# Substitutions in a nanobody directed at KaiA

The target was KaiA, a protein of the cyanobacterial circadian clock; the sequence used may cover only one domain. The binding site was a mostly helical surface on which hydrophobic side chains lay among charged ones.

Target sequence: MDYEHPLTQKLKERLGYLGVYYKRNSQLFFRNLSDTEKQKLLEILKFKYREILLNYFANKHYLNQKIDEFTDTLFFTDIAISQVVEIHMELMDEFAKQLKIEGRNDEILLDYRLTLIDVMAHLCEMYRRSIPNESDIL

Starting nanobody (VHH) sequence: QVQLVESGGGLVQPGGSLRLSCAASRSFDSLDDPGWYRQAPGKERESVASHISSGEIKYADSVKGRFTISRDNAKNTVYLQMNSLKPEDTAVYYCTTINDRYAAFSWGQGTQVTVSS

Predicted complex (target, then binder):
């Protein structure tokens, strides 16, 4: 029996009962939004992800709900994964500048990669479960 | 789909004020993450004032200190107070809402604001 890493155990507890198929409305996909709509959605996503980052290592039980809501938006809008990484990197740049101004070291920025992994794992599992189980057909 | 109704536009002299209103046509429709946009002739639609999720309000630099977005939850209405109006504020003003979980945008028909002497 292998000892589970705490992040793996956390993800199993959160993702263990996700449903089988999600119906998505392609008319609401990010690529089908106007430029003004895309800009507003990206501002909302950046705001939500900043809140998740700032609270990720705090002992706050509502954080999982915030992560679920954020990943729901990512999934249902079919936003490119590269956009999510770009939002993360933009925030890391902003945090690095603030830490430099305050004269603090930036090692905590490496820890925020766990937040990105958590979000990406959640999103990947949603996509995995959205694929029909072909063994039921055969 | 939320149907939005804007009102309060019109003709006003430079330095004047207008108050725009935006309400859902049905009382059960919510105004989530409301915002005001504008489009002048020959220009792209631009953000004027908007709620960014539940925690932040953002204004365009060109309207900061002159325009204020507000809402009245009892009336399910959002407002744009426009003070110290300038000719460059002349545009069609649009109200919008978004269900930010699904990116379901709704737009009003627009109300004309004209600032001229």
């Amino acid at each position: 029996m292998d000892y589970e890493h705490p992040l793996t155990q956390k993800l199993k507890e959160r993702l263990g009962y996700l449903g089988v198929y999600y119906k998505r409305n392609s008319q609401l996909f990010f690529r089908n939004l106007s430029d003004t709509e895309k800009q507003k959605l990206l501002e909302i996503l950046k705001f939500k992800y900043r809140e998740i980052l700032l609270n990720y290592f705090a002992n706050k039980h509502y954080l999982n709900q915030k992560i679920d809501e954020f990943t729901d938006t990512l999934f249902f809008t079919d936003i490119a994964i590269s956009q999510v990484v770009e939002i993360h990197m933009e925030l890391m740049d902003e945090f690095a500048k603030q830490l430099k101004i305050e004269g603090r070291n930036d090692e905590i920025l490496l820890d925020y990669r766990l937040t990105l992994i958590d979000v990406m794992a959640h999103l990947c599992e949603m996509y995995r479960r959205s694929i029909p189980n072909e063994s039921d057909i055969l | 789909q939320v149907q939005l109704v804007e009102s309060g536009g019109g003709l006003v002299q430079p330095g004047g004020s207008l108050r725009l209103s935006c309400a859902a046509s049905r009382s059960f429709d919510s105004l989530d993450d409301p915002g005001w946009y504008r489009q002048a002739p020959g220009k792209e639609r631009e953000s004027v004032a908007s709620h960014i999720s539940s925690g932040e309000i953002k204004y365009a630099d060109s309207v900061k200190g002159r325009f204020t977005i507000s809402r009245d939850n009892a009336k399910n209405t959002v407002y744009l107070q426009m003070n110290s109006l300038k000719p460059e504020d002349t545009a069609v003003y649009y109200c919008t809402t978004i269900n930010d979980r699904y990116a379901a945008f709704s737009w009003g028909q627009g109300t004309q604001v004209t600032v001229s002497s």

All structures and binding effects described here were computed, and none was measured. Residues are numbered sequentially along each chain, without an antibody numbering scheme.

At the start, the binder's CDR2 lay against KaiA E43, I44 and F47, while CDR1 and CDR2 both hydrogen-bonded to KaiA K40. CDR3 stretched from target D72 and F76 across to L28 and L33. Each candidate was built on, and compared with, the best design up to that point, called the working design.

## R101→N

Introduced into CDR3, R101→N gave a predicted affinity that was compromised. Arginine had formed a salt bridge with KaiA D72 and a backbone hydrogen bond with T73. Asparagine only grazed this acidic patch, probably lacking the reach and charge to engage it. The substitution was dropped.

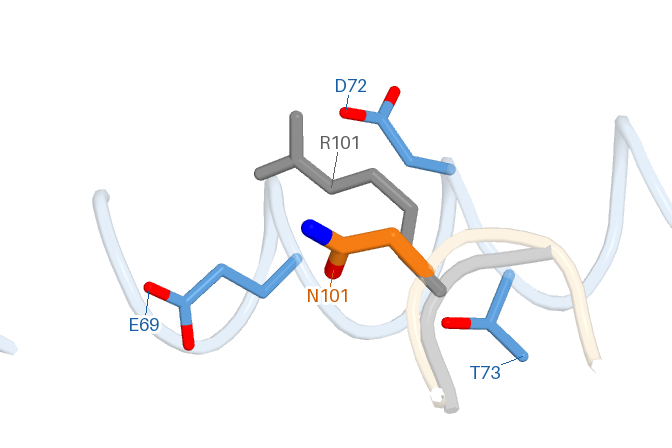
R101→N near KaiA E69, D72 and T73, with the old side chain gray, the new one orange and target residues blue. Each close-up shows one of several predicted models, with close polar atoms joined by dashes; the description keeps to bonds found in a majority of the models.

## G55→L

With G55→L in CDR2, the modelled complex seemed about as tightly bound. Glycine had skimmed KaiA F47, and leucine found no lasting contact, so the added hydrophobic surface apparently went unused. Glycine stayed.

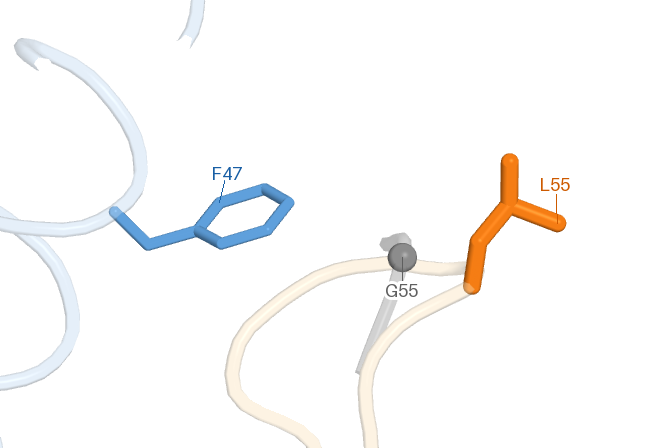
G55→L beside KaiA F47.

## D100→S

For D100→S in CDR3, the prediction was that binding held. Serine kept the backbone hydrogen bond to KaiA T73 but gave up the contact with I44 and the salt bridge with K48. That bridge appeared dispensable, although new CDR2 contacts may have compensated. The candidate was not adopted.

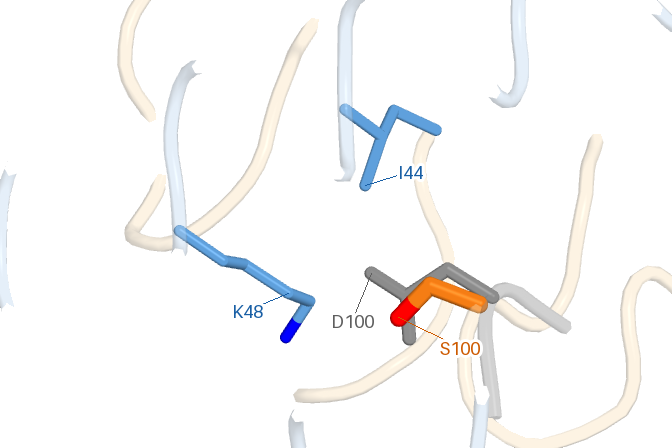
D100→S with KaiA I44 and K48.

## S53→W

In this binder, S53→W reduced predicted binding. The CDR2 serine had touched only KaiA F47, whereas tryptophan also reached K48, E51 and K66. However, binder D33 and H51 lost their backbone hydrogen bonds to target K40, suggesting that the large ring displaced the loops. Serine was retained.

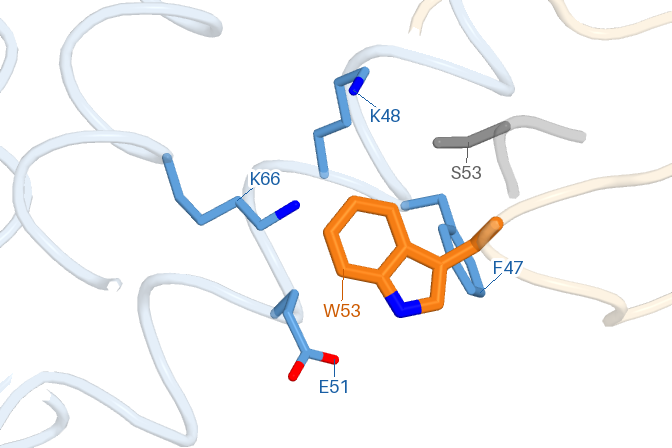
S53→W among KaiA F47, K48, E51 and K66.

## I98→V

With I98→V in CDR3, the computed association seemed to improve. Isoleucine had rested on KaiA I44, which valine only brushed. Meanwhile, binder S50 gained a hydrogen bond to target K40, and binder S53 and D100 settled against target K48. Trimming the side chain may have let its neighbours approach more closely. This became the working design.

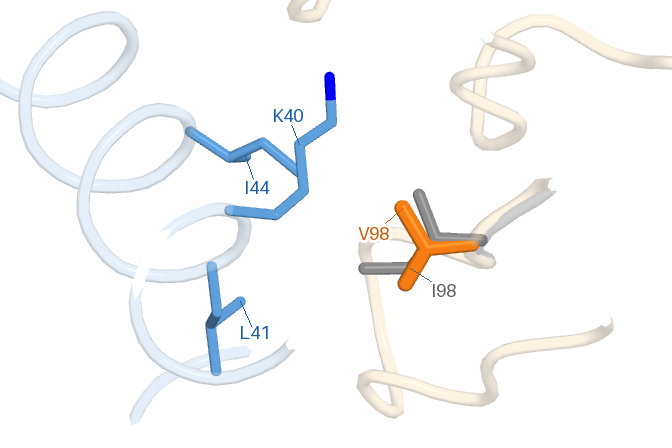
I98→V near KaiA K40, L41 and I44.

## F105→Y

Placed in CDR3, F105→Y gave a severely compromised predicted affinity. Phenylalanine had nestled against KaiA L33, E37 and K40. The candidate could not be positioned reliably, so its contacts offered no explanation; possibly the site had no room for a hydroxyl. It was discarded.

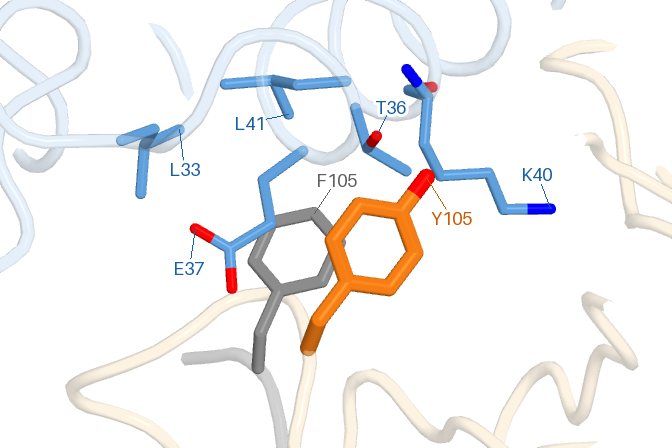
F105→Y overlaid on the earlier design's pose, with KaiA L33, T36, E37, K40 and L41.

## S53→T + D100→L + R101→N

With S53→T + D100→L + R101→N, the modelled complex seemed far more loosely bound. Threonine preserved the CDR2 contacts with KaiA F47 and K48. In CDR3, leucine still lay against target I44 and K48, but the salt bridges to K48 and D72 both disappeared. R101→N had been unfavorable alone and probably contributed, though the shares could not be separated. None was kept.

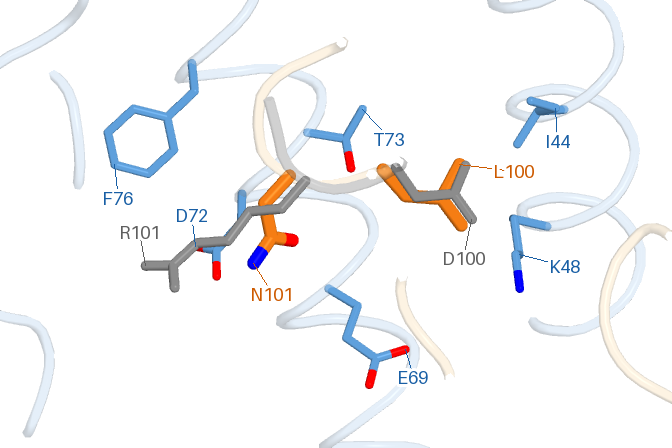
D100→L and R101→N with KaiA I44, K48, E69, D72, T73 and F76.

## E56→L

For E56→L in CDR2, computed binding held. Both side chains leaned on KaiA F47, suggesting that this contact needed some carbon surface but no particular charge. The working design kept glutamate.

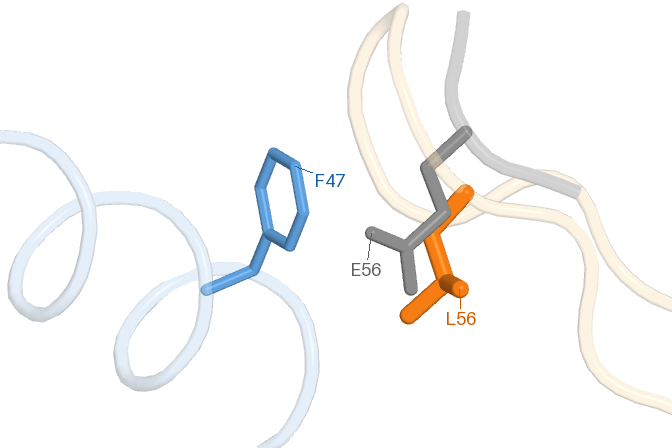
E56→L beside KaiA F47.

## F105→Q

In this binder, F105→Q sharply reduced predicted binding. No dependable pose emerged to compare with the old contacts at KaiA L33, E37 and K40. A flexible amide was presumably a poor replacement for a flat, nonpolar ring. Phenylalanine stayed.

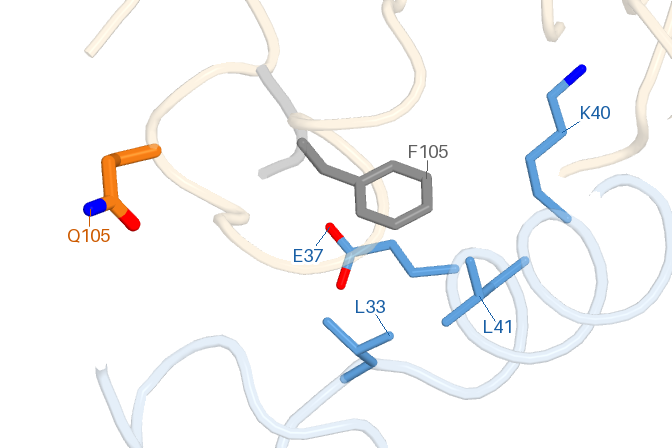
F105→Q overlaid on the earlier design's pose, with KaiA L33, E37, K40 and L41.

## S53→N + G55→E + D100→T

With S53→N + G55→E + D100→T, the predicted association improved. In CDR2, asparagine added a hydrogen bond to KaiA K48, while glutamate met target F47 and formed a salt bridge with K66, despite lying near the similarly charged E51. Threonine in CDR3 lost the bridge to target K48 but kept contact with I44 and T73. Binder D33 also gained a salt bridge with target K40. No single substitution could be credited, and all three entered the working design.

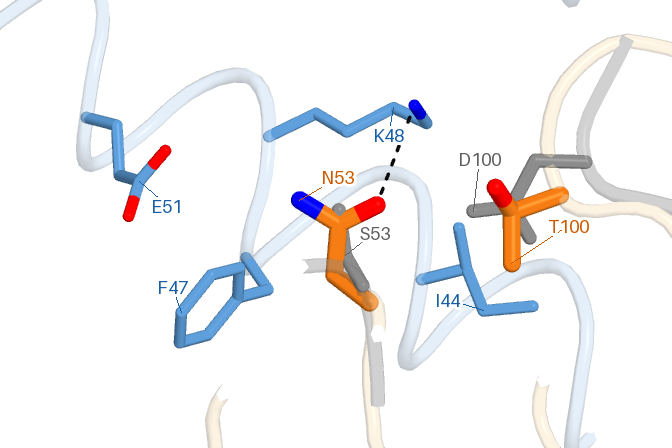
D100→T and S53→N with KaiA I44, F47, K48 and E51.

## N53→R

Introduced into CDR2, N53→R lowered the expected affinity. Arginine still lay against KaiA F47 and K48 but lost the hydrogen bond to K48, and binder D33 lost its salt bridge. As with tryptophan, bulk may have been the problem, here compounded by a positive charge beside a lysine. Asparagine remained.

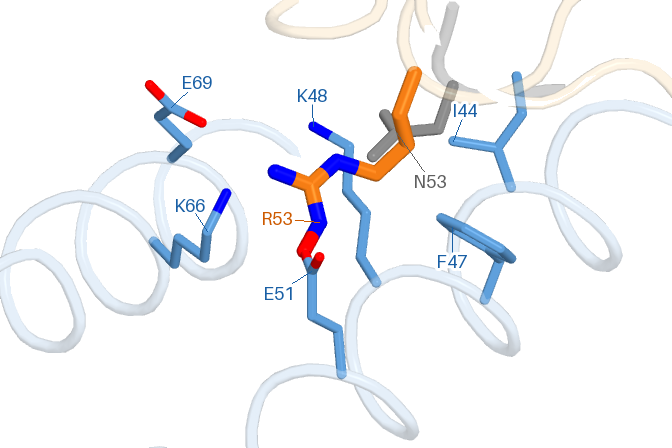
N53→R among KaiA I44, F47, K48, E51, K66 and E69.

## A103→P

With A103→P in CDR3, the modelled complex seemed more tightly bound. Proline kept alanine's contact with KaiA L41 and added T73 and T77, while binder Y102 gained a hydrogen bond to target D72. The ring plausibly filled spare space and steadied the loop. It was carried forward.

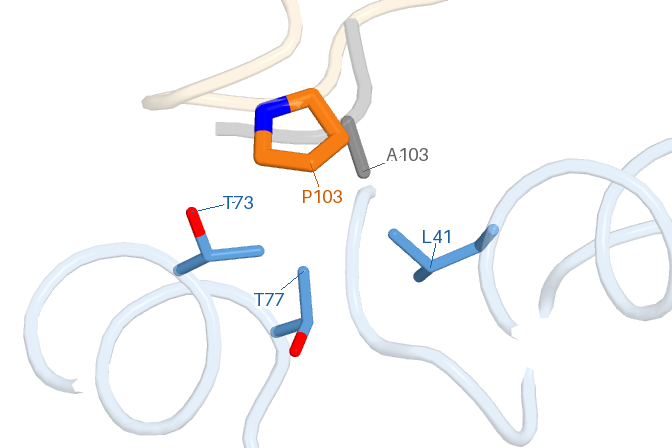
A103→P with KaiA L41, T73 and T77.

## F105→R

For F105→R, predicted binding worsened greatly. The candidate's placement was too uncertain for contacts to be read. Although KaiA E37 offered an opposite charge, arginine apparently could not replace the phenyl ring against target L33 and K40. It was set aside.

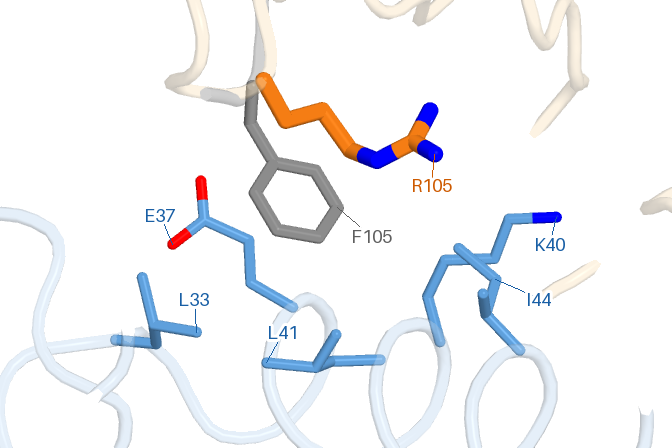
F105→R overlaid on the earlier design's pose, with KaiA L33, E37, K40, L41 and I44.

## S50→P

In this binder, S50→P did not appreciably alter computed binding. The CDR2 serine had by then only a marginal contact with KaiA K40. Proline's backbone made a hydrogen bond to that lysine, but binder H51 lost its own, in what looked like an even exchange. Serine stayed.

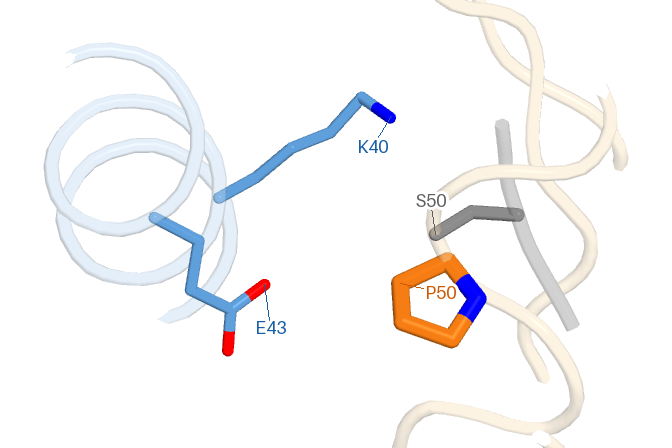
S50→P near KaiA K40 and E43.

## N53→A + Y102→Q + A104→I

With N53→A + Y102→Q + A104→I, the modelled association seemed to deteriorate steeply. Alanine in CDR2 kept KaiA F47 but lost K48. In CDR3, glutamine kept target F76 but lost D72, and isoleucine touched L28 as alanine had. The missing hydrogen bonds were plausible causes, but no substitution was tested alone. The set was rejected.

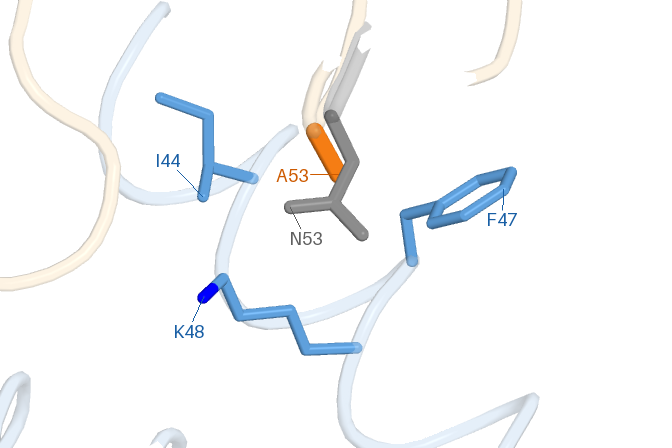
N53→A with KaiA I44, F47 and K48.

## T100→N

Introduced into CDR3, T100→N gave a predicted affinity that was conserved. Asparagine retained the contact with KaiA I44 and a backbone hydrogen bond to K48, losing the one to T73 at little apparent cost. The working design kept threonine.

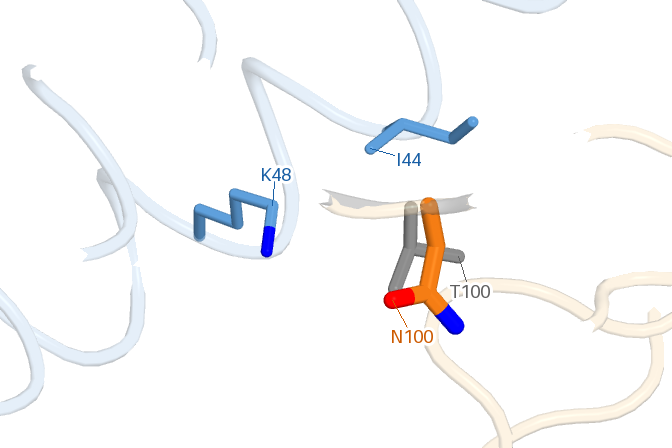
T100→N beside KaiA I44 and K48.

## E55→G

With E55→G, the computed complex seemed much more loosely bound. Glutamate no longer bridged to KaiA K66 but still lay on F47, where glycine made no stable contact. Binder D33 and H51 also lost their salt bridge and hydrogen bond, respectively, to target K40. Since leucine had added nothing in an earlier background, glutamate's value probably involved more than bulk. It was retained.

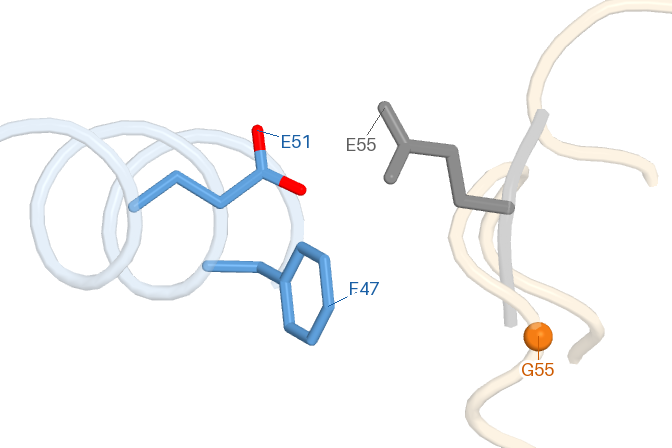
E55→G near KaiA F47 and E51.

## D33→E

For D33→E in CDR1, predicted binding worsened greatly. Aspartate had pressed against KaiA K40 in a salt bridge, yet glutamate, with the same charge, scarcely met it. Binder N53 and E55 also lost their hold on target K48 and F47. The extra methylene probably spoiled the geometry, and aspartate stayed.

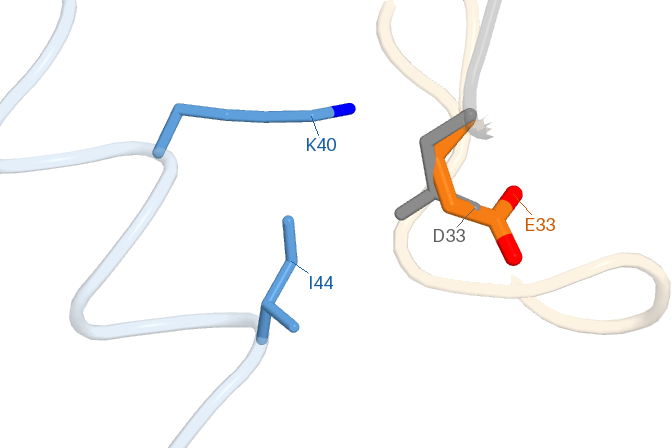
D33→E with KaiA K40 and I44.

## The final design

The best design carried S53→N + G55→E + I98→V + D100→T + A103→P. It was predicted to bind far better than the starting nanobody, and its interface was modelled with confidence.

Final sequence: QVQLVESGGGLVQPGGSLRLSCAASRSFDSLDDPGWYRQAPGKERESVASHINSEEIKYADSVKGRFTISRDNAKNTVYLQMNSLKPEDTAVYYCTTVNTRYPAFSWGQGTQVTVSS

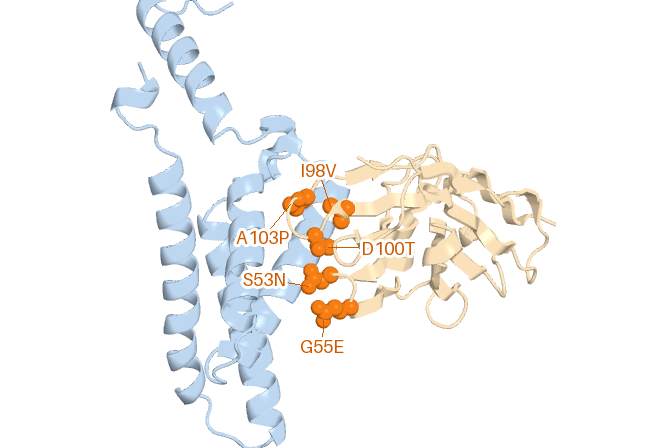
The whole final complex, with KaiA pale blue, the binder pale orange and side chains that differ from the start as orange spheres.

## What KaiA wanted from a binder

In CDR3, the predictions favored phenylalanine at 105 against KaiA L33, E37 and K40, and arginine at 101 to reach target D72. They also favored proline at 103 against target L41, T73 and T77, and valine over isoleucine at binder position 98. Binder Y102 engaged target D72 and F76, although its contribution was never isolated.

In the other loops, the predictions favored the short acid D33 opposite KaiA K40, and glutamate at 55 over target F47. A compact polar residue appeared to suit binder position 53, where asparagine hydrogen-bonded to target K48. There was more freedom elsewhere in the binder: 50 accepted proline, 56 accepted leucine, and 100 accepted several small polar side chains.

The changes to avoid, by these predictions, were adding polarity or charge at 105, placing bulk at 53, lengthening the acid at 33, returning 55 to glycine, and shortening 101 to a neutral amide. Extra contacts at one position were no assurance of better predicted binding, particularly when they came at the expense of the bonds around KaiA K40.